Q: The target is an aromatic ring hydroxylase from bacteria, and the binder is a nanobody. Structures and binding outcomes alike are computed, never measured. Numbering is sequential along each chain.
Target sequence: MTTGTITDERVREALRTVKDPELNLNIIDLGLVYDVEVEDGNVHIAMTLTSPGCPAGPLILNDIHKTLRPLEGVKDVDVEIVWEPYWTPEKIDPKVRAMLGF
Starting nanobody: QVQLVESGGSLVQPGGSLRLSCAASGRTDLILSMGWFRQAPGKEREFVAAIKWRSGITNYADSAKGRFTLSRDNTKNTVYLQMNSLKPDDTAVYYCAALAEIIEGGRDYLEFYWGQGTQVTVSS

Predicted starting complex, target first:
């Protein structure tokens, strides 16, 4: 364990506290986070939303910044919203998807 | 942590009926959904039916629709799977499953809990 060094694993763990308010599931378990890169405390996140124009988008983005900026070792957080590939329920673990009816 | 105990598996004739039950204990306040999977020899465990704990909404695999009915008794944290018109293809070990939301060490993640399984055999 590297003291004071932020890693992509630590970032993903923290992001599990950020939920999509319409689905009430965290964005990691929903498969909305496509990639996390950490370079010298600069965090870049590539992610999507369940649909273009999702009204929860700004809330999720704000929650991401509120969650990550206080973490030790984080200098800056950049979140990129991408639409390829589009999110589908297949991004969710198949057993979870079945249990929740997606 | 959630513990699940299934019961009701048996040998039945084709066309027969059987009722499985699953009782949950422990941190049942964490449960989002409960339901059933099954596994035939040499096959992957497959979904059968589930009920969302808060809403009561059920969903079924295509193979179960019209023949199986999932219900619950929230006062006992128990789900029941009523299986009618049973076929040899329904032969499997049936596993109760619970999907729970765990908050641990500042993390909020999903965890599956499984029962021990109960054998259902449909044979002449």
């Amino acid at each position: 364990m590297t003291t004071g060094t932020i890693t992509d694993e630590r970032v993903r763990e923290a992001l599990r506290t950020v939920k999509d308010p319409e689905l009430n599931l965290n964005i990691i378990d929903l498969g909305l986070v496509y990639d996390v890169e950490v370079e010298d405390g600069n965090v870049h996140i590539a992610m999507t939303l369940t649909s273009p124009g999702c009204p929860a988008g700004p809330l999720i983005l704000n929650d991401i910044h509120k969650t990550l900026r206080p973490l030790e070792g984080v200098k800056d957080v950049d979140v990129e919203i991408v639409w390829e590939p589009y999110w589908t329920p297949e991004k969710i673990d198949p057993k979870v998807r079945a249990m929740l009816g997606f | 942590q959630v513990q699940l105990v299934e019961s009701g598996g048996s040998l039945v004739q084709p066309g027969g009926s059987l009722r499985l039950s699953c009782a949950a204990s422990g941190r049942t306040d964490l449960i989002l959904s409960m339901g059933w999977f099954r596994q035939a020899p040499g096959k992957e465990r497959e979904f059968v039916a589930a009920i969302k704990w808060r809403s009561g909404i059920t969903n079924y695999a295509d193979s179960a629709k019209g023949r199986f009915t999932l219900s619950r008794d929230n006062t006992k944290n128990t789900v029941y799977l009523q299986m009618n018109s049973l076929k040899p293809d329904d032969t499997a070990v049936y596993y109760c499953a619970a999907l729970a939301e765990i908050i641990e060490g500042g993390r909020d993640y999903l965890e599956f809990y499984w029962g021990q399984g109960t054998q259902v055999t449909v044979s002449s």
The first candidate is N59S/L110F, with one swap in CDR2 and one in CDR3. How does it do?

A: It comes out far behind in the prediction, so the starting design stays the incumbent. N59's side chain hydrogen-bonds to the backbone of the target's A98. L110 packs on the target's L25, D29 and V96, and its backbone hydrogen-bonds to D29. No clear pose emerges for the variant, so its new contacts can't be read. Phenylalanine's extra bulk may not fit where leucine did, but the swaps came together.

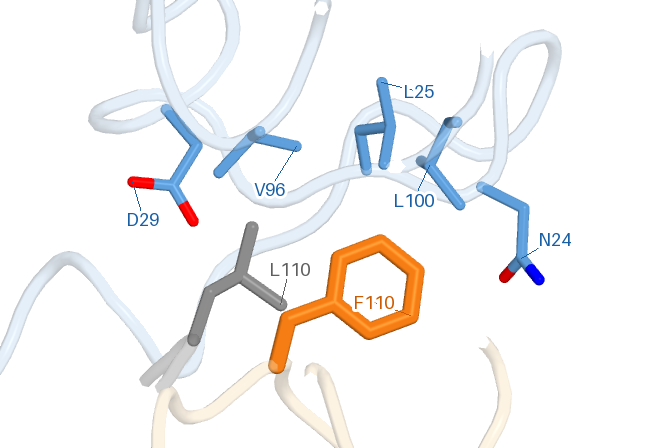
Close-up of L110F, with the old side chain gray, the new one orange and the target's N24, L25, D29, V96 and L100 blue. These views use one predicted model apiece and draw its polar contacts as dashes; the text follows the consensus of the predictions, so the two can differ.

Q: Next is D108E/L110Y, both in CDR3.

A: This one is also predicted to be very harmful, and the incumbent holds. D108 forms a salt bridge with the target's K19, and its backbone hydrogen-bonds to N26. Glutamate keeps the negative charge, while tyrosine brings size and a polar hydroxyl to L110's largely greasy contacts. That makes L110Y the likelier problem, though this is only an inference, as the variant's pose is unclear.

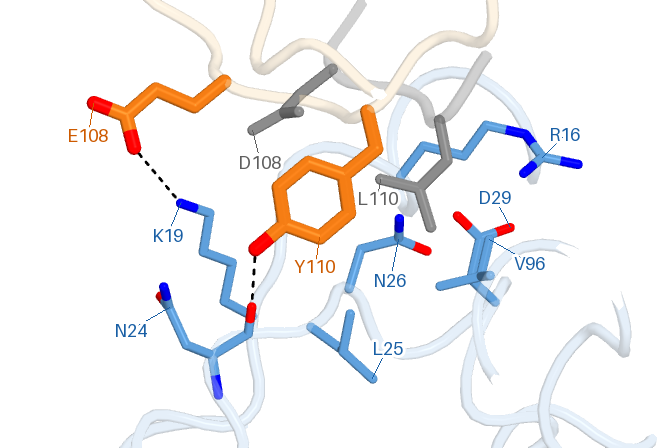
Close-up of D108E and L110Y, with the target's R16, K19, N24, L25, N26, D29 and V96.

Q: What about E101Y/F112E, again in CDR3?

A: The candidate comes out behind, and the incumbent stays. E101 has a salt bridge with the target's K19, which an uncharged tyrosine can't form. F112 packs on the target's K95, V96 and M99. Glutamate might suit K95, but its charge is probably a poor match for V96 and M99. The model gives no reliable pose to test that.

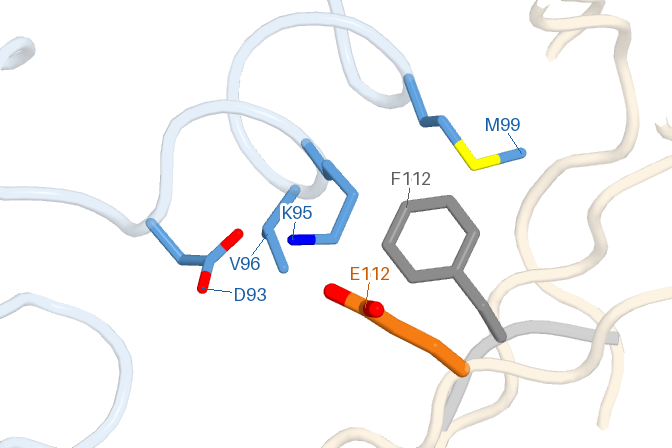
Close-up of F112E, with the target's D93, K95, V96 and M99.

Q: Then S33L in CDR1, joined by L99I in CDR3.

A: The pair falls far behind in the prediction and is dropped. S33's side chain hydrogen-bonds to the backbone of the target's M99 and also packs on that residue. L99 packs on V96, M99 and L100. Leucine's side chain can't hydrogen-bond, which may explain part of the loss. The pose is too uncertain to say how much L99I adds.

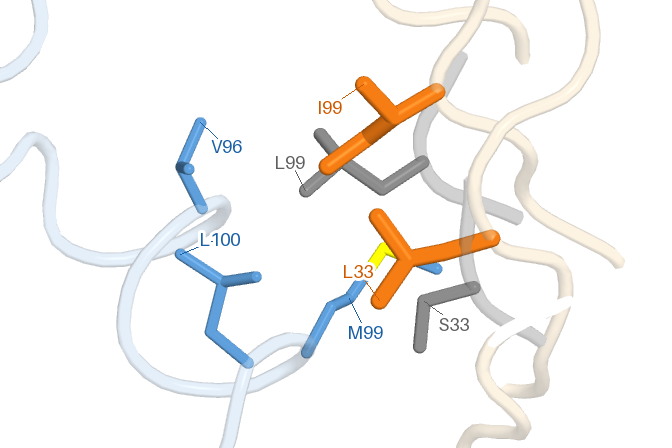
Close-up of S33L and L99I, with the target's V96, M99 and L100.

Q: L99A/L110Q changes two CDR3 leucines at once. Does the interface tolerate it?

A: Not according to the prediction, which puts it far behind the incumbent. L99 covers the target's V96, M99 and L100, while L110 covers L25, D29 and V96. Alanine offers less surface and glutamine is polar, so both probably weaken greasy packing. With no dependable pose, their shares can't be separated.

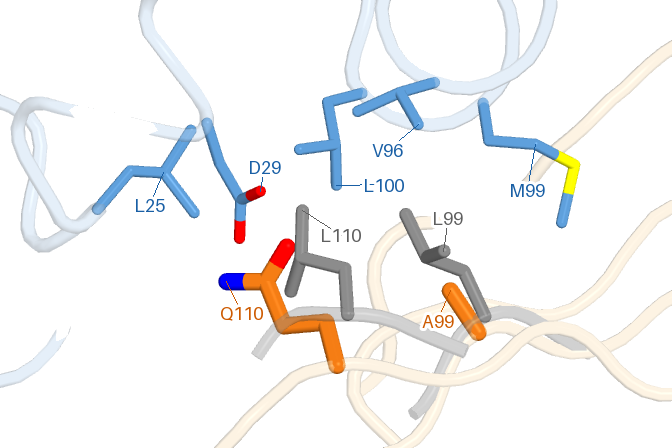
Close-up of L99A and L110Q, laid onto the earlier design's pose, with the target's L25, D29, V96, M99 and L100.

Q: L99I returns, now with Y109A, also in CDR3.

A: It is predicted to be harmful, and the incumbent remains. This time the pose is readable: I99 keeps the packing on the target's V96, M99 and L100. Y109 had packed on the target's R16, but A109 holds no steady contact, probably because it is too small. The backbone hydrogen bonds from D108 to N26 and from L110 to D29 also disappear. The contacts point towards Y109A without proving it.

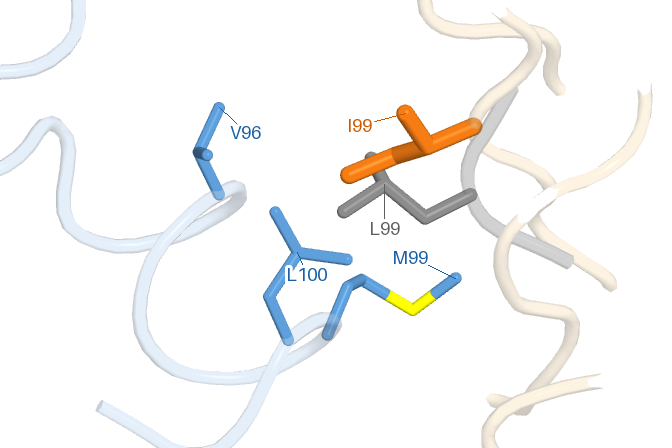
Close-up of L99I, with the target's V96, M99 and L100.

Q: How about L99Q/Y109W, at the same two positions?

A: The prediction places it far behind, so nothing is carried forward. Glutamine puts a polar group where L99 met the target's V96, M99 and L100, a likely mismatch. Tryptophan keeps an aromatic ring at 109, beside the target's R16, but is larger than tyrosine. The variant's arrangement stays unresolved, leaving W109's effect unknown.

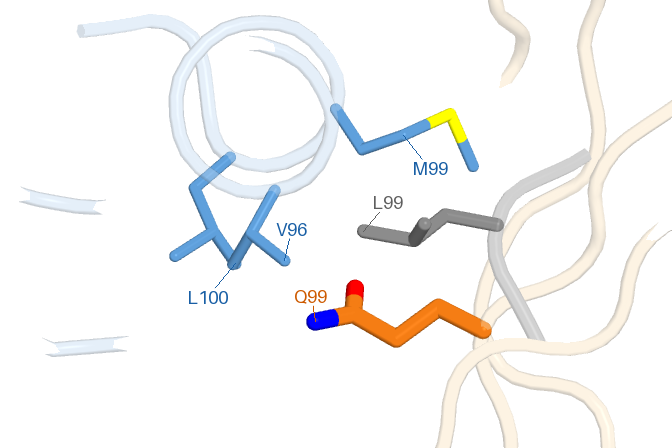
Close-up of L99Q, with the target's V96, M99 and L100.

Q: N59H in CDR2 with G106Q in CDR3?

A: The pair is predicted to be harmless, about level with the incumbent, which stays. N59's hydrogen bond to the backbone of the target's A98 gives way to H59 packing on L100 and G101. Residue 106 only grazes the target's T17 before and after. The new packing may make up for the lost hydrogen bond.

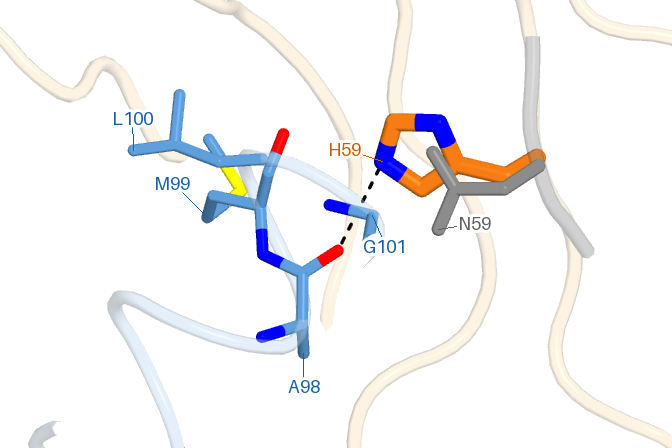
Close-up of N59H, with the target's A98, M99, L100 and G101.

Q: D108E comes back, this time with Y109I beside it in CDR3.

A: It comes out far ahead in the prediction and becomes the incumbent. E108 keeps the salt bridge with the target's K19, as expected from its matching charge, but the backbone hydrogen bond to N26 goes. I109 packs on the target's T17 instead of R16. Nearby, R107 gives up packing on E13, gains contacts with T17 and forms a salt bridge with D63. The contacts don't show which swap matters more.

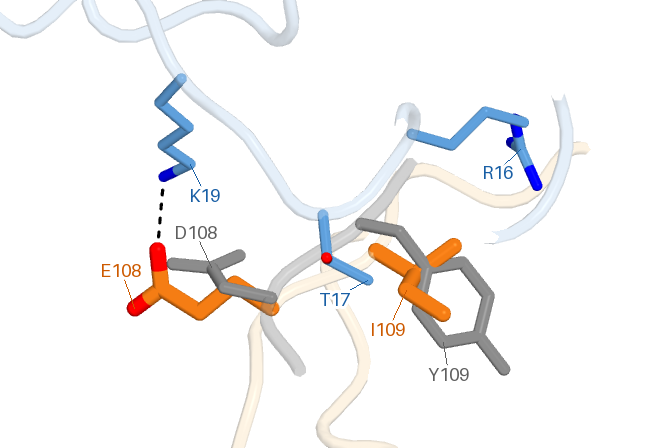
Close-up of D108E and Y109I, the old binder laid onto the new pose, with the target's R16, T17 and K19.

Q: On that incumbent, L99F/L110I changes two CDR3 leucines.

A: The candidate falls far behind in the prediction, and the incumbent stays. L99 now packs on the target's M99 and L100, while L110 packs on V96 and its backbone hydrogen-bonds to R16. Both replacements are still hydrophobic, so greasiness alone isn't enough; side-chain shape may matter. No trustworthy pose shows where either one goes.

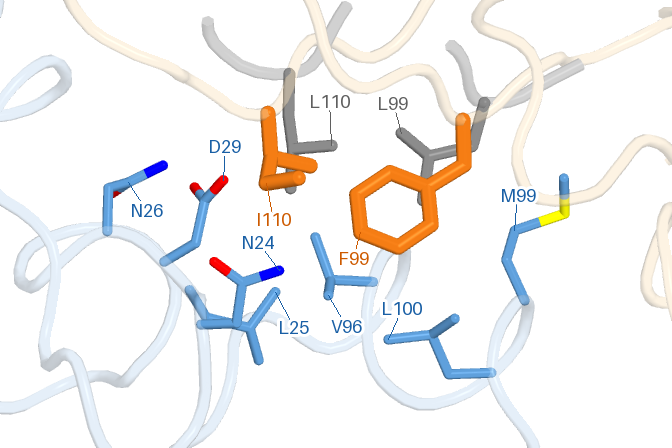
Close-up of L99F and L110I, with the target's N24, L25, N26, D29, V96, M99 and L100.

Q: G35L in CDR1 with N59M in CDR2?

A: It is predicted to be very harmful and isn't kept. G35 just touches the target's M99, and leucine adds considerable bulk there. N59 hydrogen-bonds to the backbone of A98, an interaction methionine's side chain is poorly equipped to replace. Either change could be costly, but the model finds no convincing pose to tell them apart.

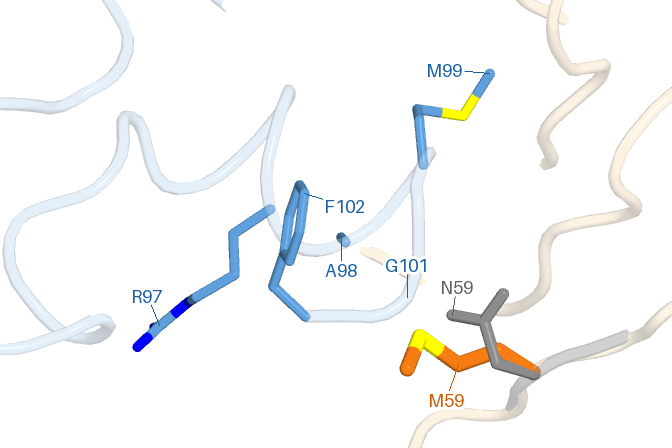
Close-up of N59M, laid onto the earlier design's pose, with the target's R97, A98, M99, G101 and F102.

Q: Now E108S/I109Y in CDR3, which puts tyrosine back at 109.

A: This candidate comes out plainly ahead in the prediction and takes over as the incumbent. S108 loses the salt bridge with the target's K19, but it packs on N26 and its backbone hydrogen-bonds to R16 and N26. Y109 packs on the target's E13 and R16 and hydrogen-bonds to E13, which isoleucine's side chain can't do. R107 loses its D63 salt bridge and packs on E13 again. Relative to the start, the only net change is now D108S.

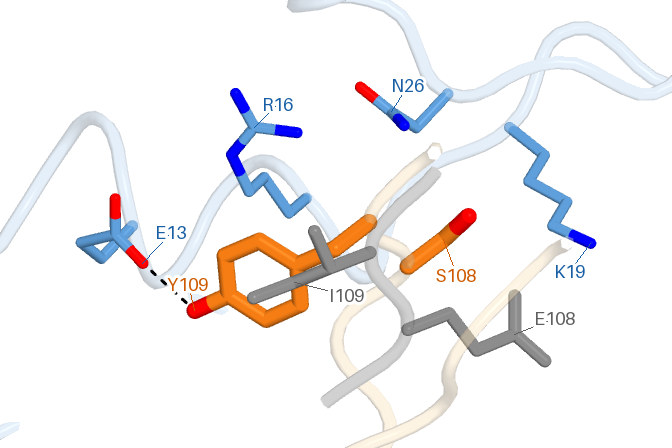
Close-up of E108S and I109Y, the old binder laid onto the new pose, with the target's E13, R16, K19 and N26.

Q: A97V/A98V enlarges two neighbours in CDR3. What happens?

A: Very little: the pair is predicted to be harmless, and the incumbent stays. Residue 97 still packs on the target's M99, and residue 98 still only skims it. K52's hydrogen bond to the backbone of L100 is lost. The modest extra bulk seems to be tolerated without improving the main contacts.

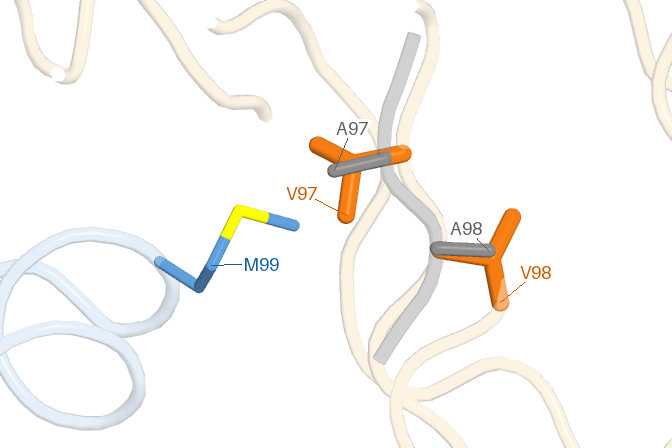
Close-up of A97V and A98V, with the target's M99.

Q: N59L in CDR2, together with Y109N in CDR3?

A: The candidate comes out behind, so it is set aside. L59 trades the hydrogen bond to the backbone of the target's A98 for packing on L100 and G101. N109 only grazes E13 and R16, where Y109 packed on both and hydrogen-bonded to E13. The smaller, non-aromatic side chain may account for much of the loss, though N59L could contribute.

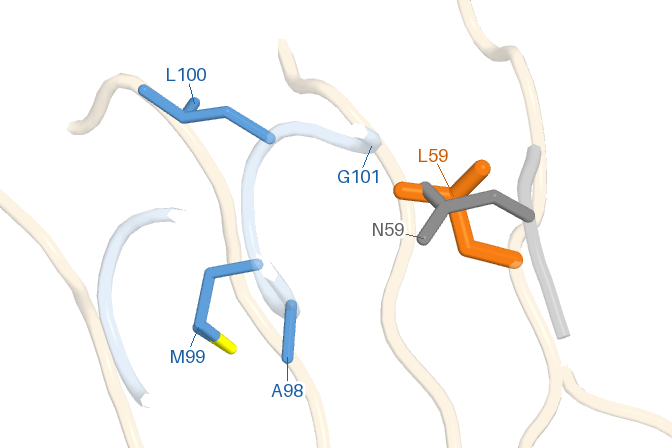
Close-up of N59L, with the target's A98, M99, L100 and G101.

Q: G106K/L110S, both in CDR3?

A: It ends up far behind in the prediction, and the incumbent holds. L110 had packed on the target's L25, D29 and V96; S110 merely brushes the area, as a small polar side chain might. K106 has no steady contact. R107 gains a salt bridge with D63 and hydrogen bonds to T17 and T67, but loses packing on E13 and R16. Those gains evidently don't rescue the pair.

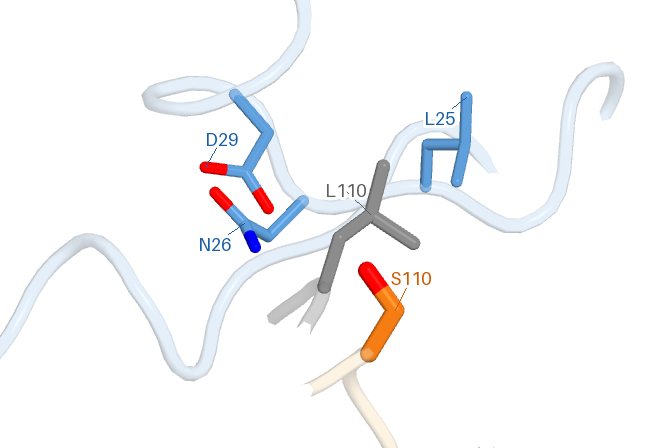
Close-up of L110S, the old binder laid onto the new pose, with the target's L25, N26 and D29.

Q: Two small residues change in G35S/A98T, in CDR1 and CDR3.

A: Small as they look, these swaps together are predicted to be very harmful, and neither is kept. G35 and A98 each make only slight contact with the target's M99, so the contacts don't explain the size of the drop. Both replacements add a polar hydroxyl near that greasy side chain, which may be unfavorable. The variant's pose is not clear enough to check.

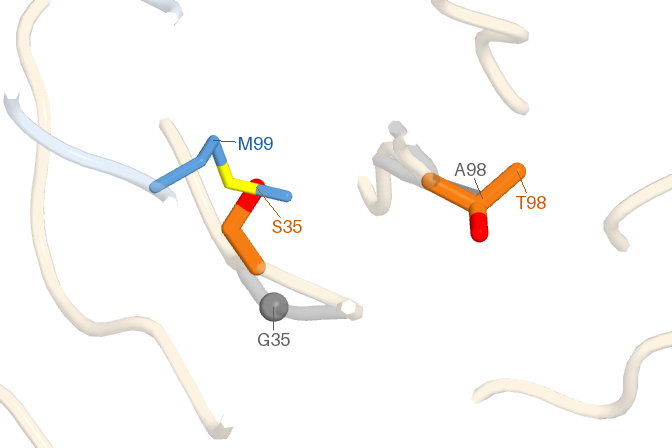
Close-up of G35S and A98T, laid onto the earlier design's pose, with the target's M99.

Q: E101D/F112L, in CDR3?

A: The candidate comes out plainly ahead in the prediction and becomes the incumbent. D101 preserves the salt bridge with the target's K19, since aspartate carries the same charge as glutamate. L112 still packs on K95 and V96 but no longer on M99. L110 regains a backbone hydrogen bond to D29 while losing its packing on V96. The contacts are a mix of gains and losses, so they don't fully explain the improvement or divide the credit.

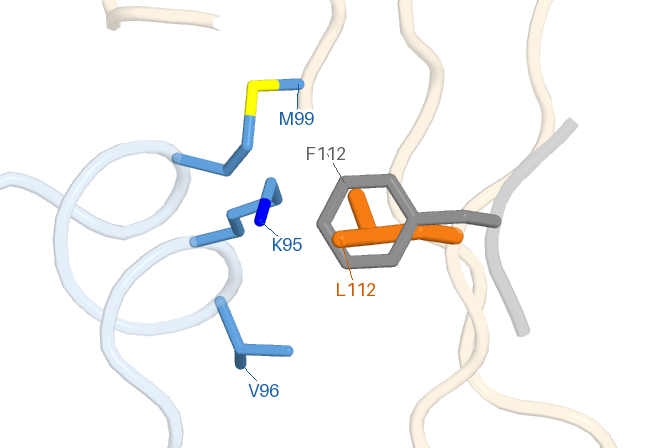
Close-up of F112L, with the target's K95, V96 and M99.

Q: L32P in CDR1 with R107K in CDR3?

A: It falls far behind in the prediction, and the incumbent stays. P32 loses a slight contact with the target's L25. R107 had packed on E13, R16 and T17; K107 instead forms a salt bridge with D63 and a hydrogen bond to T67. Elsewhere, D101 loses its salt bridge with K19, and S108 loses its backbone hydrogen bonds to R16. Proline's rigidity may disturb the loops, but the pair doesn't isolate it.

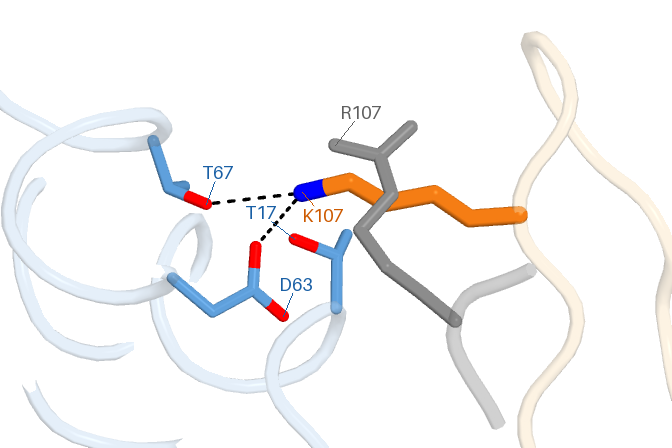
Close-up of R107K, the old binder laid onto the new pose, with the target's T17, D63 and T67.

Q: Last, S108K/L110F, in CDR3.

A: This is predicted to be very harmful, so the incumbent survives. S108 packs on and hydrogen-bonds to the target's N26, with backbone hydrogen bonds to R16 and N26. Lysine would bring positive charge close to the target's R16 and K19, a likely source of repulsion. F110 again replaces a leucine that packs on L25 and D29. No firm pose separates the two effects.

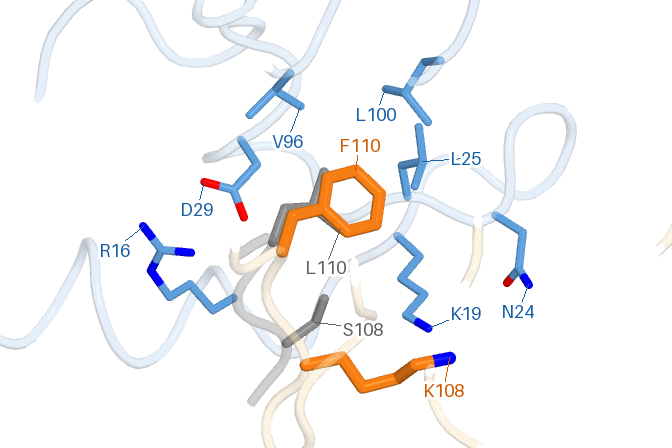
Close-up of S108K and L110F, laid onto the earlier design's pose, with the target's R16, K19, N24, L25, D29, V96 and L100.

Q: Which design is best overall, and what does this target want from a binder?

A: The best is the incumbent from E101D/F112L, predicted to be far ahead of the start. It carries three net changes: E101D, D108S and F112L.
Final nanobody: QVQLVESGGSLVQPGGSLRLSCAASGRTDLILSMGWFRQAPGKEREFVAAIKWRSGITNYADSAKGRFTLSRDNTKNTVYLQMNSLKPDDTAVYYCAALADIIEGGRSYLELYWGQGTQVTVSS

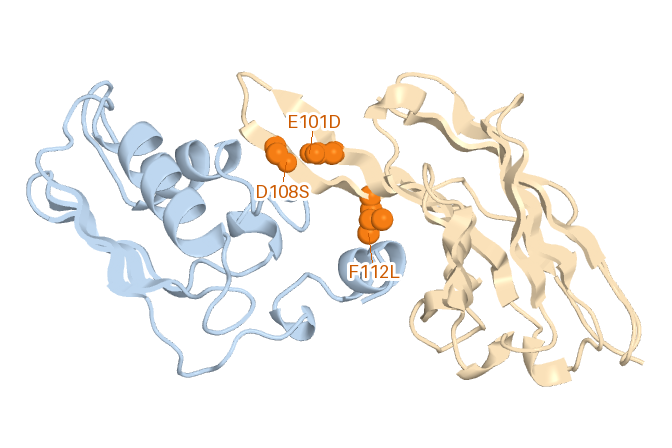
The whole final complex, with the target pale blue, the binder pale orange and the side chains that differ from the start as orange spheres.

The predictions favor leucine at 99 and 110, against the target's greasy V96, M99 and L100 and its L25 and D29. Every replacement tried at either position came in a losing pair, so the individual costs remain uncertain. Position 112 also favors a hydrophobic side chain: leucine appeared in a gain, glutamate in a loss.

At 101, an acid suits the target's K19. At 108, serine has the clearest support, because D108S was the only net change after two gains. Tyrosine looks best at 109, facing E13 and R16; isoleucine shared in one gain, but the return to tyrosine alongside S108 went further. Arginine at 107 is worth keeping, though lysine was tested only beside L32P.

In CDR1 and CDR2, S33 and N59 supply side-chain hydrogen bonds to the target's backbone. Histidine at 59 was harmless in its pair, while serine, methionine and leucine all came in losing ones. G35 is best left alone, and valine is tolerated at 97 and 98.

What to avoid, on these predictions, is polar or charged groups against the greasy patch, extra bulk at 35 or 110, and added positive charge near R16 and K19.